Mutational analysis of a nanobody against a DUF357 domain-containing protein

The target was a DUF357 domain-containing protein, with the sequence: MNETDRIKKDVALFEDSIAELETLSLDGNEEKVVDNAKRYYEDTKYYLKKGDFFTAFGCINYAHGLVDGLKSTSNIIQTIKMDKR

The starting nanobody, numbered sequentially along its chain, was: QVQLVETGGGLVQPGGSLRLSCTASGFTPDNYWMNWVRQAPGKGLEWLSGILSINGGKYYADSVKGRFTISRDNAKNTLYLQMNSLQPDDTAVYFCARLDFLSPGNQRIYWGQGTQVTVSS

Computed backbone of the complex, before any changes:
């Protein structure tokens, strides 16, 4: 398995994670965090295309870290916002 | 200016152990990707392990998983790589590298000068 395949896997996982978040009502600060994470995801694709695997790997994992941190801090809000139908 | 200084390299017999240190100075944002990378004679760079500041996650290349352990001491601003079960193929210059997350599109990589590790009988 080469470095490109490892990074592409992390990119796909990030896309799944973002799709999950887009089903939620996010406040302005949370939306800024998501926007920042998406920009590092785009940076990942840029550096991958240039063959800079080190920077690309850092960027995609940082994007994951932002999203994971957001999900952790908004669990209670998430529960309230997902009222039973 | 960020400076990274690696120490702890040297000559070791097959099966031996070494602990590398990387001391960072002159800096900070707290958002960074700290890594060990090596370059064997006549080969390209090989990423080995990293710690991501935002979640404290530790990551390893398959080639070193189970043998190498990354850790850090935040009070000393020092990154460590404990290397066990060393073999001749681990012979390389080992570099510390720090990627700072300033803002999207503005990533900076800082490299140390490297430390030589030689595994030979």
């Amino acid at each position: 398995m080469n470095e490109t395949d490892r990074i592409k896997k992390d990119v796909a996982l990030f896309e799944d994670s973002i799709a999950e978040l887009e089903t939620l009502s996010l406040d302005g600060n949370e939306e800024k965090v998501v926007d920042n994470a998406k920009r590092y995801y785009e940076d990942t694709k840029y550096y991958l295309k240039k063959g800079d695997f080190f920077t690309a790997f850092g960027c995609i994992n940082y994007a994951h870290g932002l999203v994971d941190g957001l999900k952790s801090t908004s669990n209670i809000i998430q529960t309230i916002k997902m009222d039973k139908r | 200016q960020v400076q990274l200084v690696e120490t702890g390299g040297g000559l070791v017999q097959p099966g031996g152990s070494l602990r590398l240190s990387c001391t960072a100075s002159g800096f900070t944002p707290d958002n960074y990707w700290m890594n060990w990378v090596r370059q064997a004679p006549g080969k390209g760079l090989e990423w080995l392990s990293g710690i991501l500041s935002i979640n404290g996650g530790k990551y390893y290349a398959d080639s070193v998983k189970g043998r190498f352990t990354i850790s850090r001491d935040n009070a000393k601003n020092t990154l460590y790589l404990q290397m066990n079960s060393l073999q001749p193929d681990d012979t390389a210059v080992y570099f510390c590298a720090r990627l700072d997350f300033l803002s999207p599109g503005n990533q900076r990589i800082y490299w140390g000068q490297g430390t030589q590790v030689t595994v030979s009988s």

Every structure and binding outcome described here was predicted by computation, and none was measured.

The first candidate carried W33F in CDR1, and incorporating this mutation was predicted to reduce affinity relative to the starting design. The tryptophan had lain against target F54, F57 and G58, whereas the phenylalanine variant could not be placed reliably. The smaller ring may have covered this patch less well in this background. The starting design remained the reference, the best design so far.

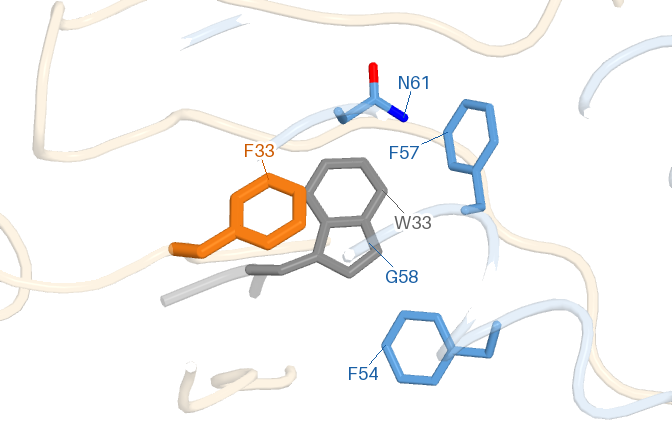
W33F beside target F54, F57, G58 and N61, with the old side chain in gray, the new one in orange and target residues in blue. In every panel, a dashed line is a polar contact in that particular model; only those that persist from model to model count as bonds in the text.

The I54D variant, altered in CDR2, seemed in the model to bind about as strongly as the reference. The isoleucine had touched target Y62, G65 and L66, while the aspartate found no lasting partner. These hydrophobic contacts therefore appeared to contribute little, and the mutation was not kept.

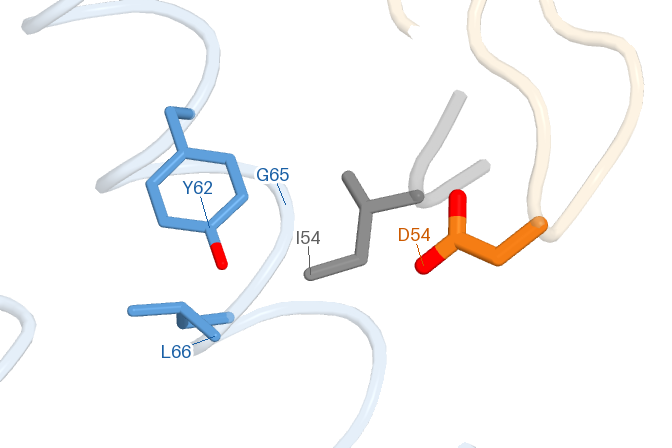
I54D with target Y62, G65 and L66.

When F101E was tried in CDR3, modelled binding dropped. The ring had rested among target Y40, G58, C59 and Y62, and with glutamate no dependable binding mode emerged. A carboxylate is costly to remove from water and probably suited this uncharged, aromatic site poorly.

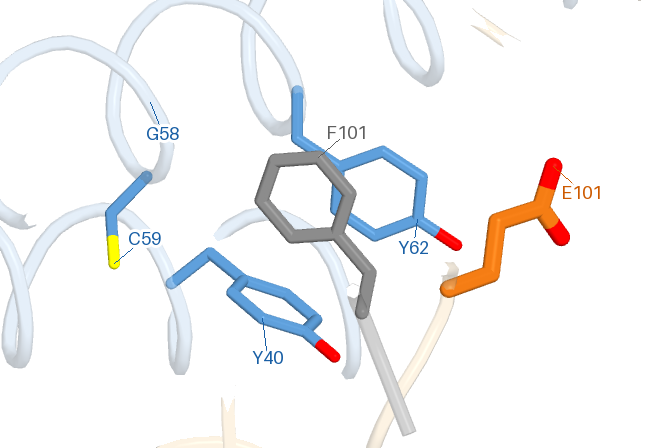
F101E with target Y40, G58, C59 and Y62.

Carrying L99P and L102I in CDR3, the nanobody was expected to be a weaker binder than the reference. Binder L99 had contacted target T55 and G58, while L102 had only grazed target Y40. The candidate's position on the target was uncertain. Proline may have distorted the loop backbone, but the effects of the two mutations could not be separated.

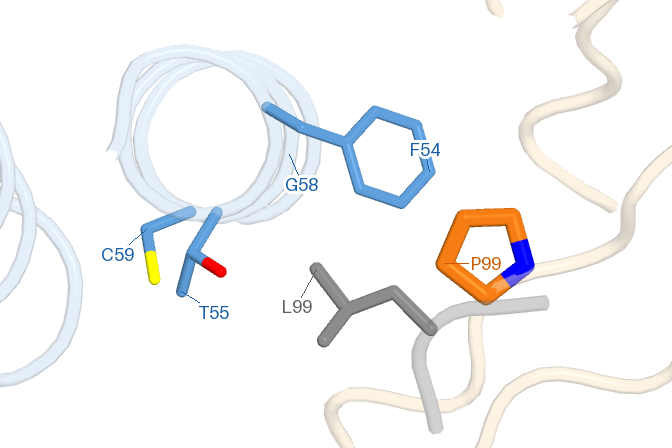
L99P with target F54, T55, G58 and C59.

With Q107I in CDR3, the computed complex appeared more stable than the reference. The glutamine had formed hydrogen bonds to target D43 and Y47 and touched C59. Isoleucine gave up those bonds, kept C59 and reached target Y40. Elsewhere, the backbone of binder S103 gained a hydrogen bond to Y40, binder L99 exchanged target G58 for F54, and binder W33 lost F54. Nonpolar contact beside Y40, together with these adjustments, was apparently worth more than polar bonds for which water could compete. This candidate became the reference.

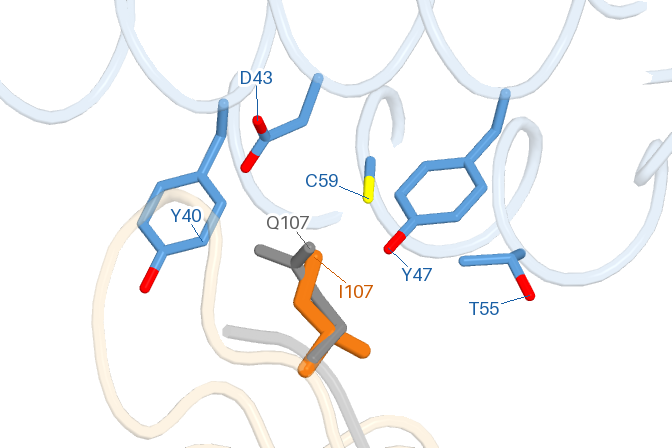
Q107I with target Y40, D43, Y47, T55 and C59.

Incorporating L52Y in CDR2 was predicted to lower affinity. The leucine had met target N61 and Y62, but tyrosine retained only N61, and nearby binder I54 lost its contact with target L66. The rigid ring was perhaps too bulky for this position.

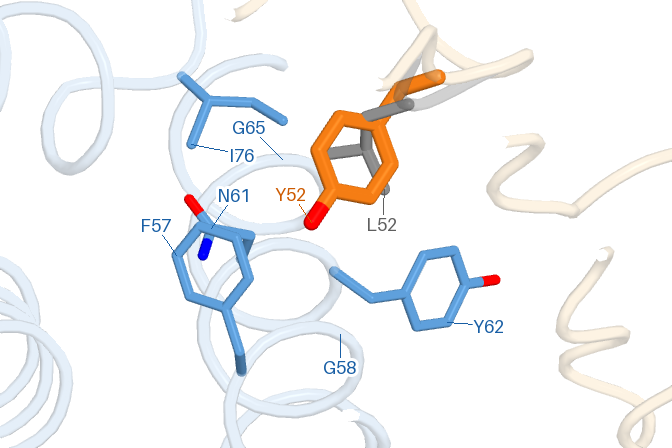
L52Y with target F57, G58, N61, Y62, G65 and I76.

It seemed from the prediction that the F101K variant bound far less strongly than the reference. No credible arrangement replaced the contacts of the CDR3 ring with target Y40, G58, C59 and Y62. Since both charges had now fared badly, the likely problem was the loss of the hydrophobic ring, whatever the sign of its replacement.

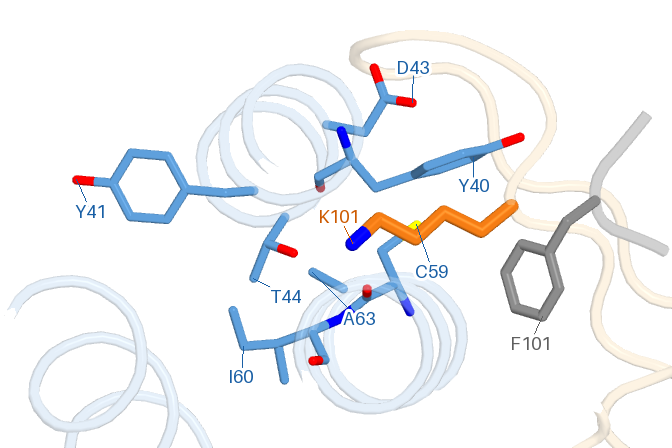
F101K, laid onto the earlier design's pose, with target Y40, Y41, D43, T44, C59, I60 and A63.

F101I was tried next, and binding fell sharply according to the model. Isoleucine preserved hydrophobicity, yet this candidate also lacked a well-defined position on the target. The site seemed to need a flat ring, which could lie close over target G58 while reaching both Y40 and Y62, as a short, branched side chain probably could not.

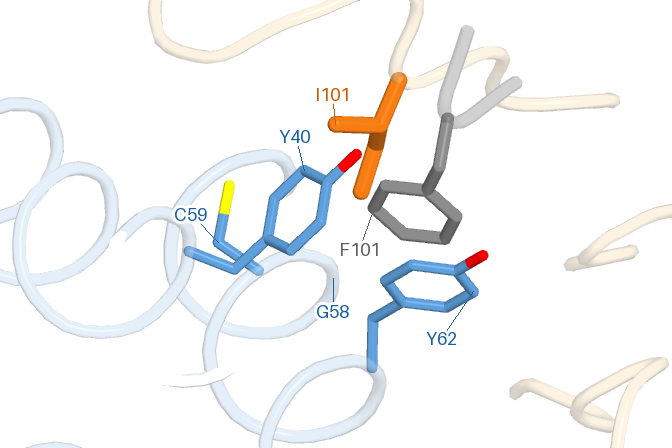
F101I with target Y40, G58, C59 and Y62.

Carrying Y59M in CDR2, the nanobody was predicted to be a much weaker binder than the reference. The tyrosine had only brushed target R6 and N61, but with methionine the complex could not be modelled with confidence. Such light contacts did not explain so large a loss.

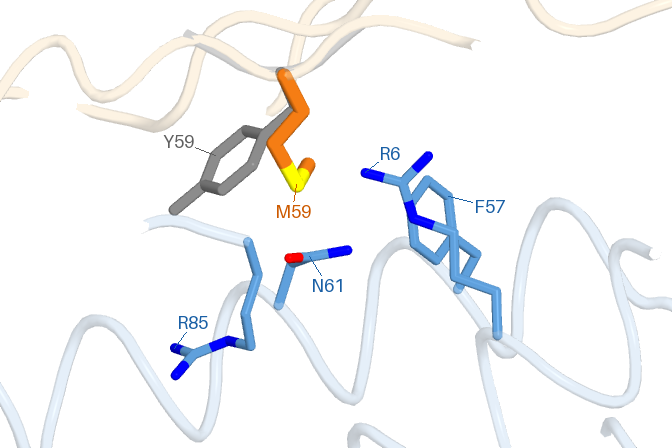
Y59M, laid onto the earlier design's pose, with target R6, F57, N61 and R85.

With L52Q in CDR2, the modelled complex appeared about as stable as the reference. Glutamine traded the leucine's contacts with target N61 and Y62 for a hydrogen bond to the N61 backbone, while the backbone of binder Y60 lost its bond to target R6. These changes seemed to balance, suggesting that loss of Y62 alone had not caused the L52Y result. The reference kept its leucine.

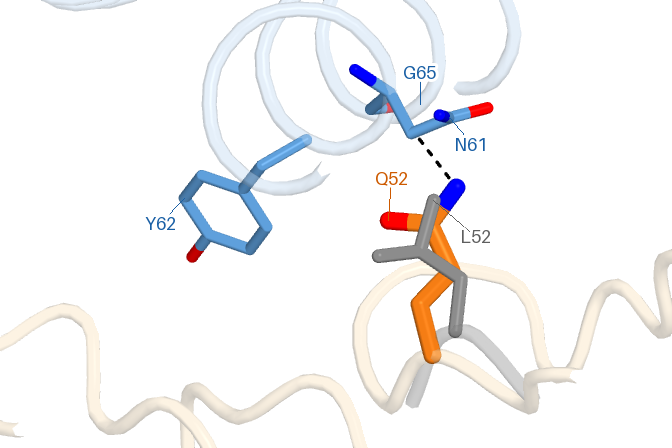
L52Q with target N61, Y62 and G65.

Incorporating N31M in CDR1 reduced the computed affinity. The asparagine had both touched target Y62 and formed a hydrogen bond to it, and methionine preserved the contact without the bond. A new hydrogen bond from the backbone of binder F101 to target Y40 apparently did not compensate, which pointed to a useful polar interaction at position 31.

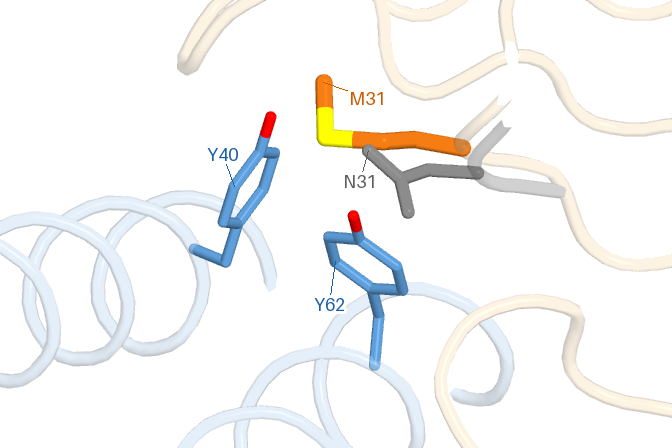
N31M with target Y40 and Y62.

The variant combining L52M in CDR2 with I109T in CDR3 seemed, in the model, to bind more strongly than the reference. Methionine met target N61 and Y62 just as leucine had. At binder position 109, isoleucine had by then only skimmed target T55, and threonine lightly touched both F54 and T55. Flexible methionine might have fitted better, or threonine might have suited a partly exposed position, but the contacts changed too little to explain the gain and neither mutation was tested alone. Both passed into the new reference.

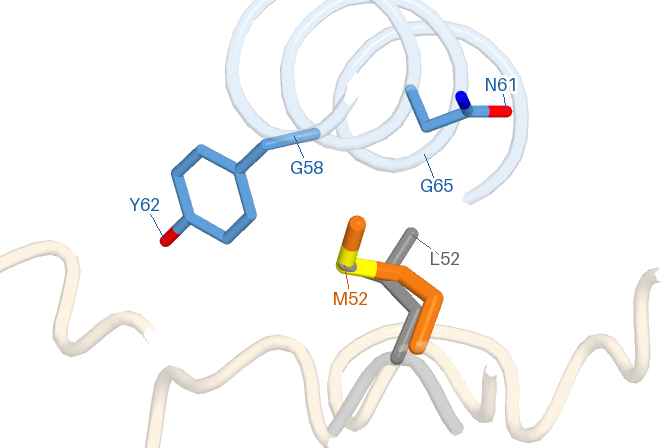
L52M with target G58, N61, Y62 and G65.

W33F was tried again on this reference, and predicted binding rose. In this background the CDR1 tryptophan had contacted target F54, F57 and G58. Phenylalanine kept F57 and G58, while binder Y59 gained a contact with F57, possibly because the smaller ring left it room. The same mutation had been unfavorable in the starting design, so its effect appeared to depend on the changes made since. It was carried forward.

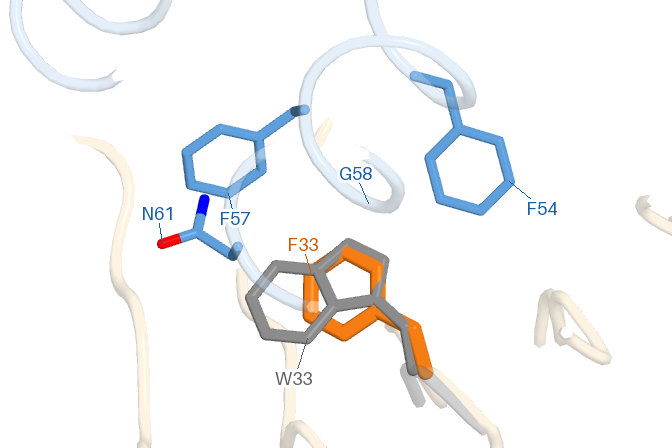
W33F with target F54, F57, G58 and N61.

Carrying D30K in CDR1, the nanobody was expected to be a far weaker binder than the reference. Neither side chain had a persistent contact with the target, but the binder shifted position. Binder N31 lost all of its interaction with target Y62, binder F33 exchanged target F57 for Y62, and framework residues V37 and L45 came against target F54. The charge reversal may have acted indirectly, by altering the CDR1 loop or its electrostatic surroundings.

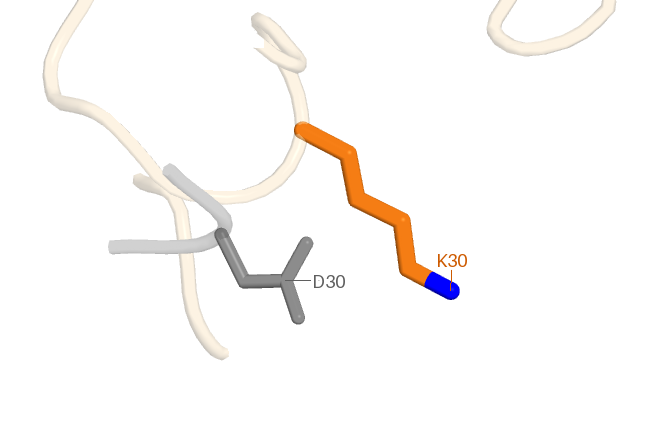
D30K, with the old binder laid onto the new pose and no target residue close enough to be drawn.

With L102V in CDR3, the predicted complex appeared about as stable as the reference. Leucine and valine each made only marginal contact with target Y40, so shortening the side chain probably removed little of value. The mutation was not retained.

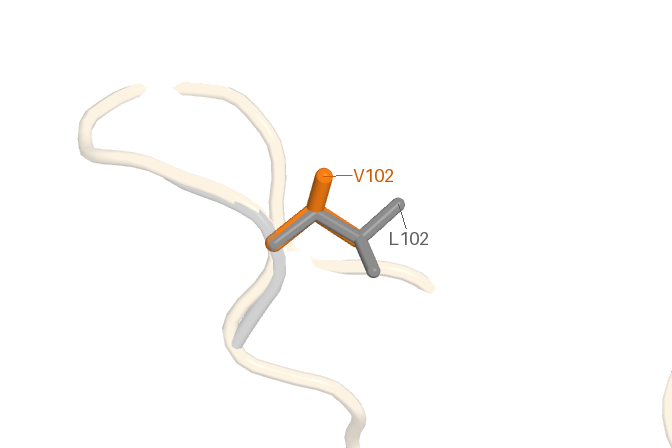
L102V, with no target residue close enough to be drawn.

Incorporating F33V in CDR1 was predicted to reduce affinity greatly. The phenylalanine had covered target F57 and G58, and the valine variant yielded no trustworthy placement. Although the preferred ring at this position had varied with the background, valine was probably too short to fill the space that either ring had occupied.

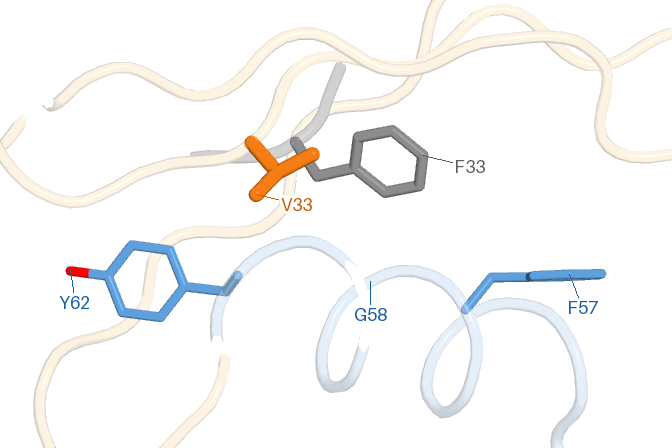
F33V with target F57, G58 and Y62.

The best design overall combined W33F, L52M, Q107I and I109T. It was predicted to bind far better than the starting nanobody, although its interface was modelled with only moderate confidence.

Its sequence was: QVQLVETGGGLVQPGGSLRLSCTASGFTPDNYFMNWVRQAPGKGLEWLSGIMSINGGKYYADSVKGRFTISRDNAKNTLYLQMNSLQPDDTAVYFCARLDFLSPGNIRTYWGQGTQVTVSS

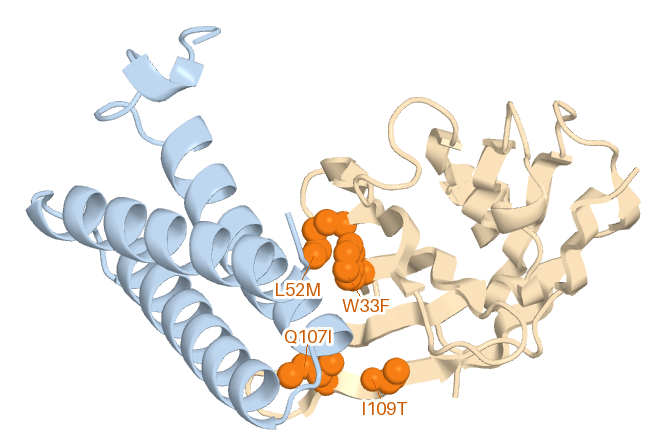
The final complex, with the target in pale blue, the binder in pale orange and the side chains that differ from the start as orange spheres.

Taken together, the predictions favored a binder that covered the target's helical surface around Y40, F54, F57, G58 and Y62 with aromatic and other nonpolar side chains. The clearest preferences were for phenylalanine at binder position 101 and a ring at 33, where phenylalanine was preferred once the other retained mutations were present. Both lay against target G58, whose lack of a side chain plausibly left room for them. Isoleucine was favored over glutamine at binder position 107, as were tyrosine at 59 and a hydrogen-bonding asparagine at 31 over methionine. Position 52 accepted leucine or glutamine, and methionine there was favored together with threonine at 109. Binder N35, W47, A97, L99 and W111 surrounded target F54, and the CDR3 backbone bonded to target Y40 and D43, although these contacts were not tested individually.

The predictions tolerated aspartate at binder position 54 and valine at 102. They disfavored charged or branched replacements at 101, valine at 33, tyrosine at 52, the pairing of L99P with L102I, and lysine at 30, even though that position had no stable contact with the target.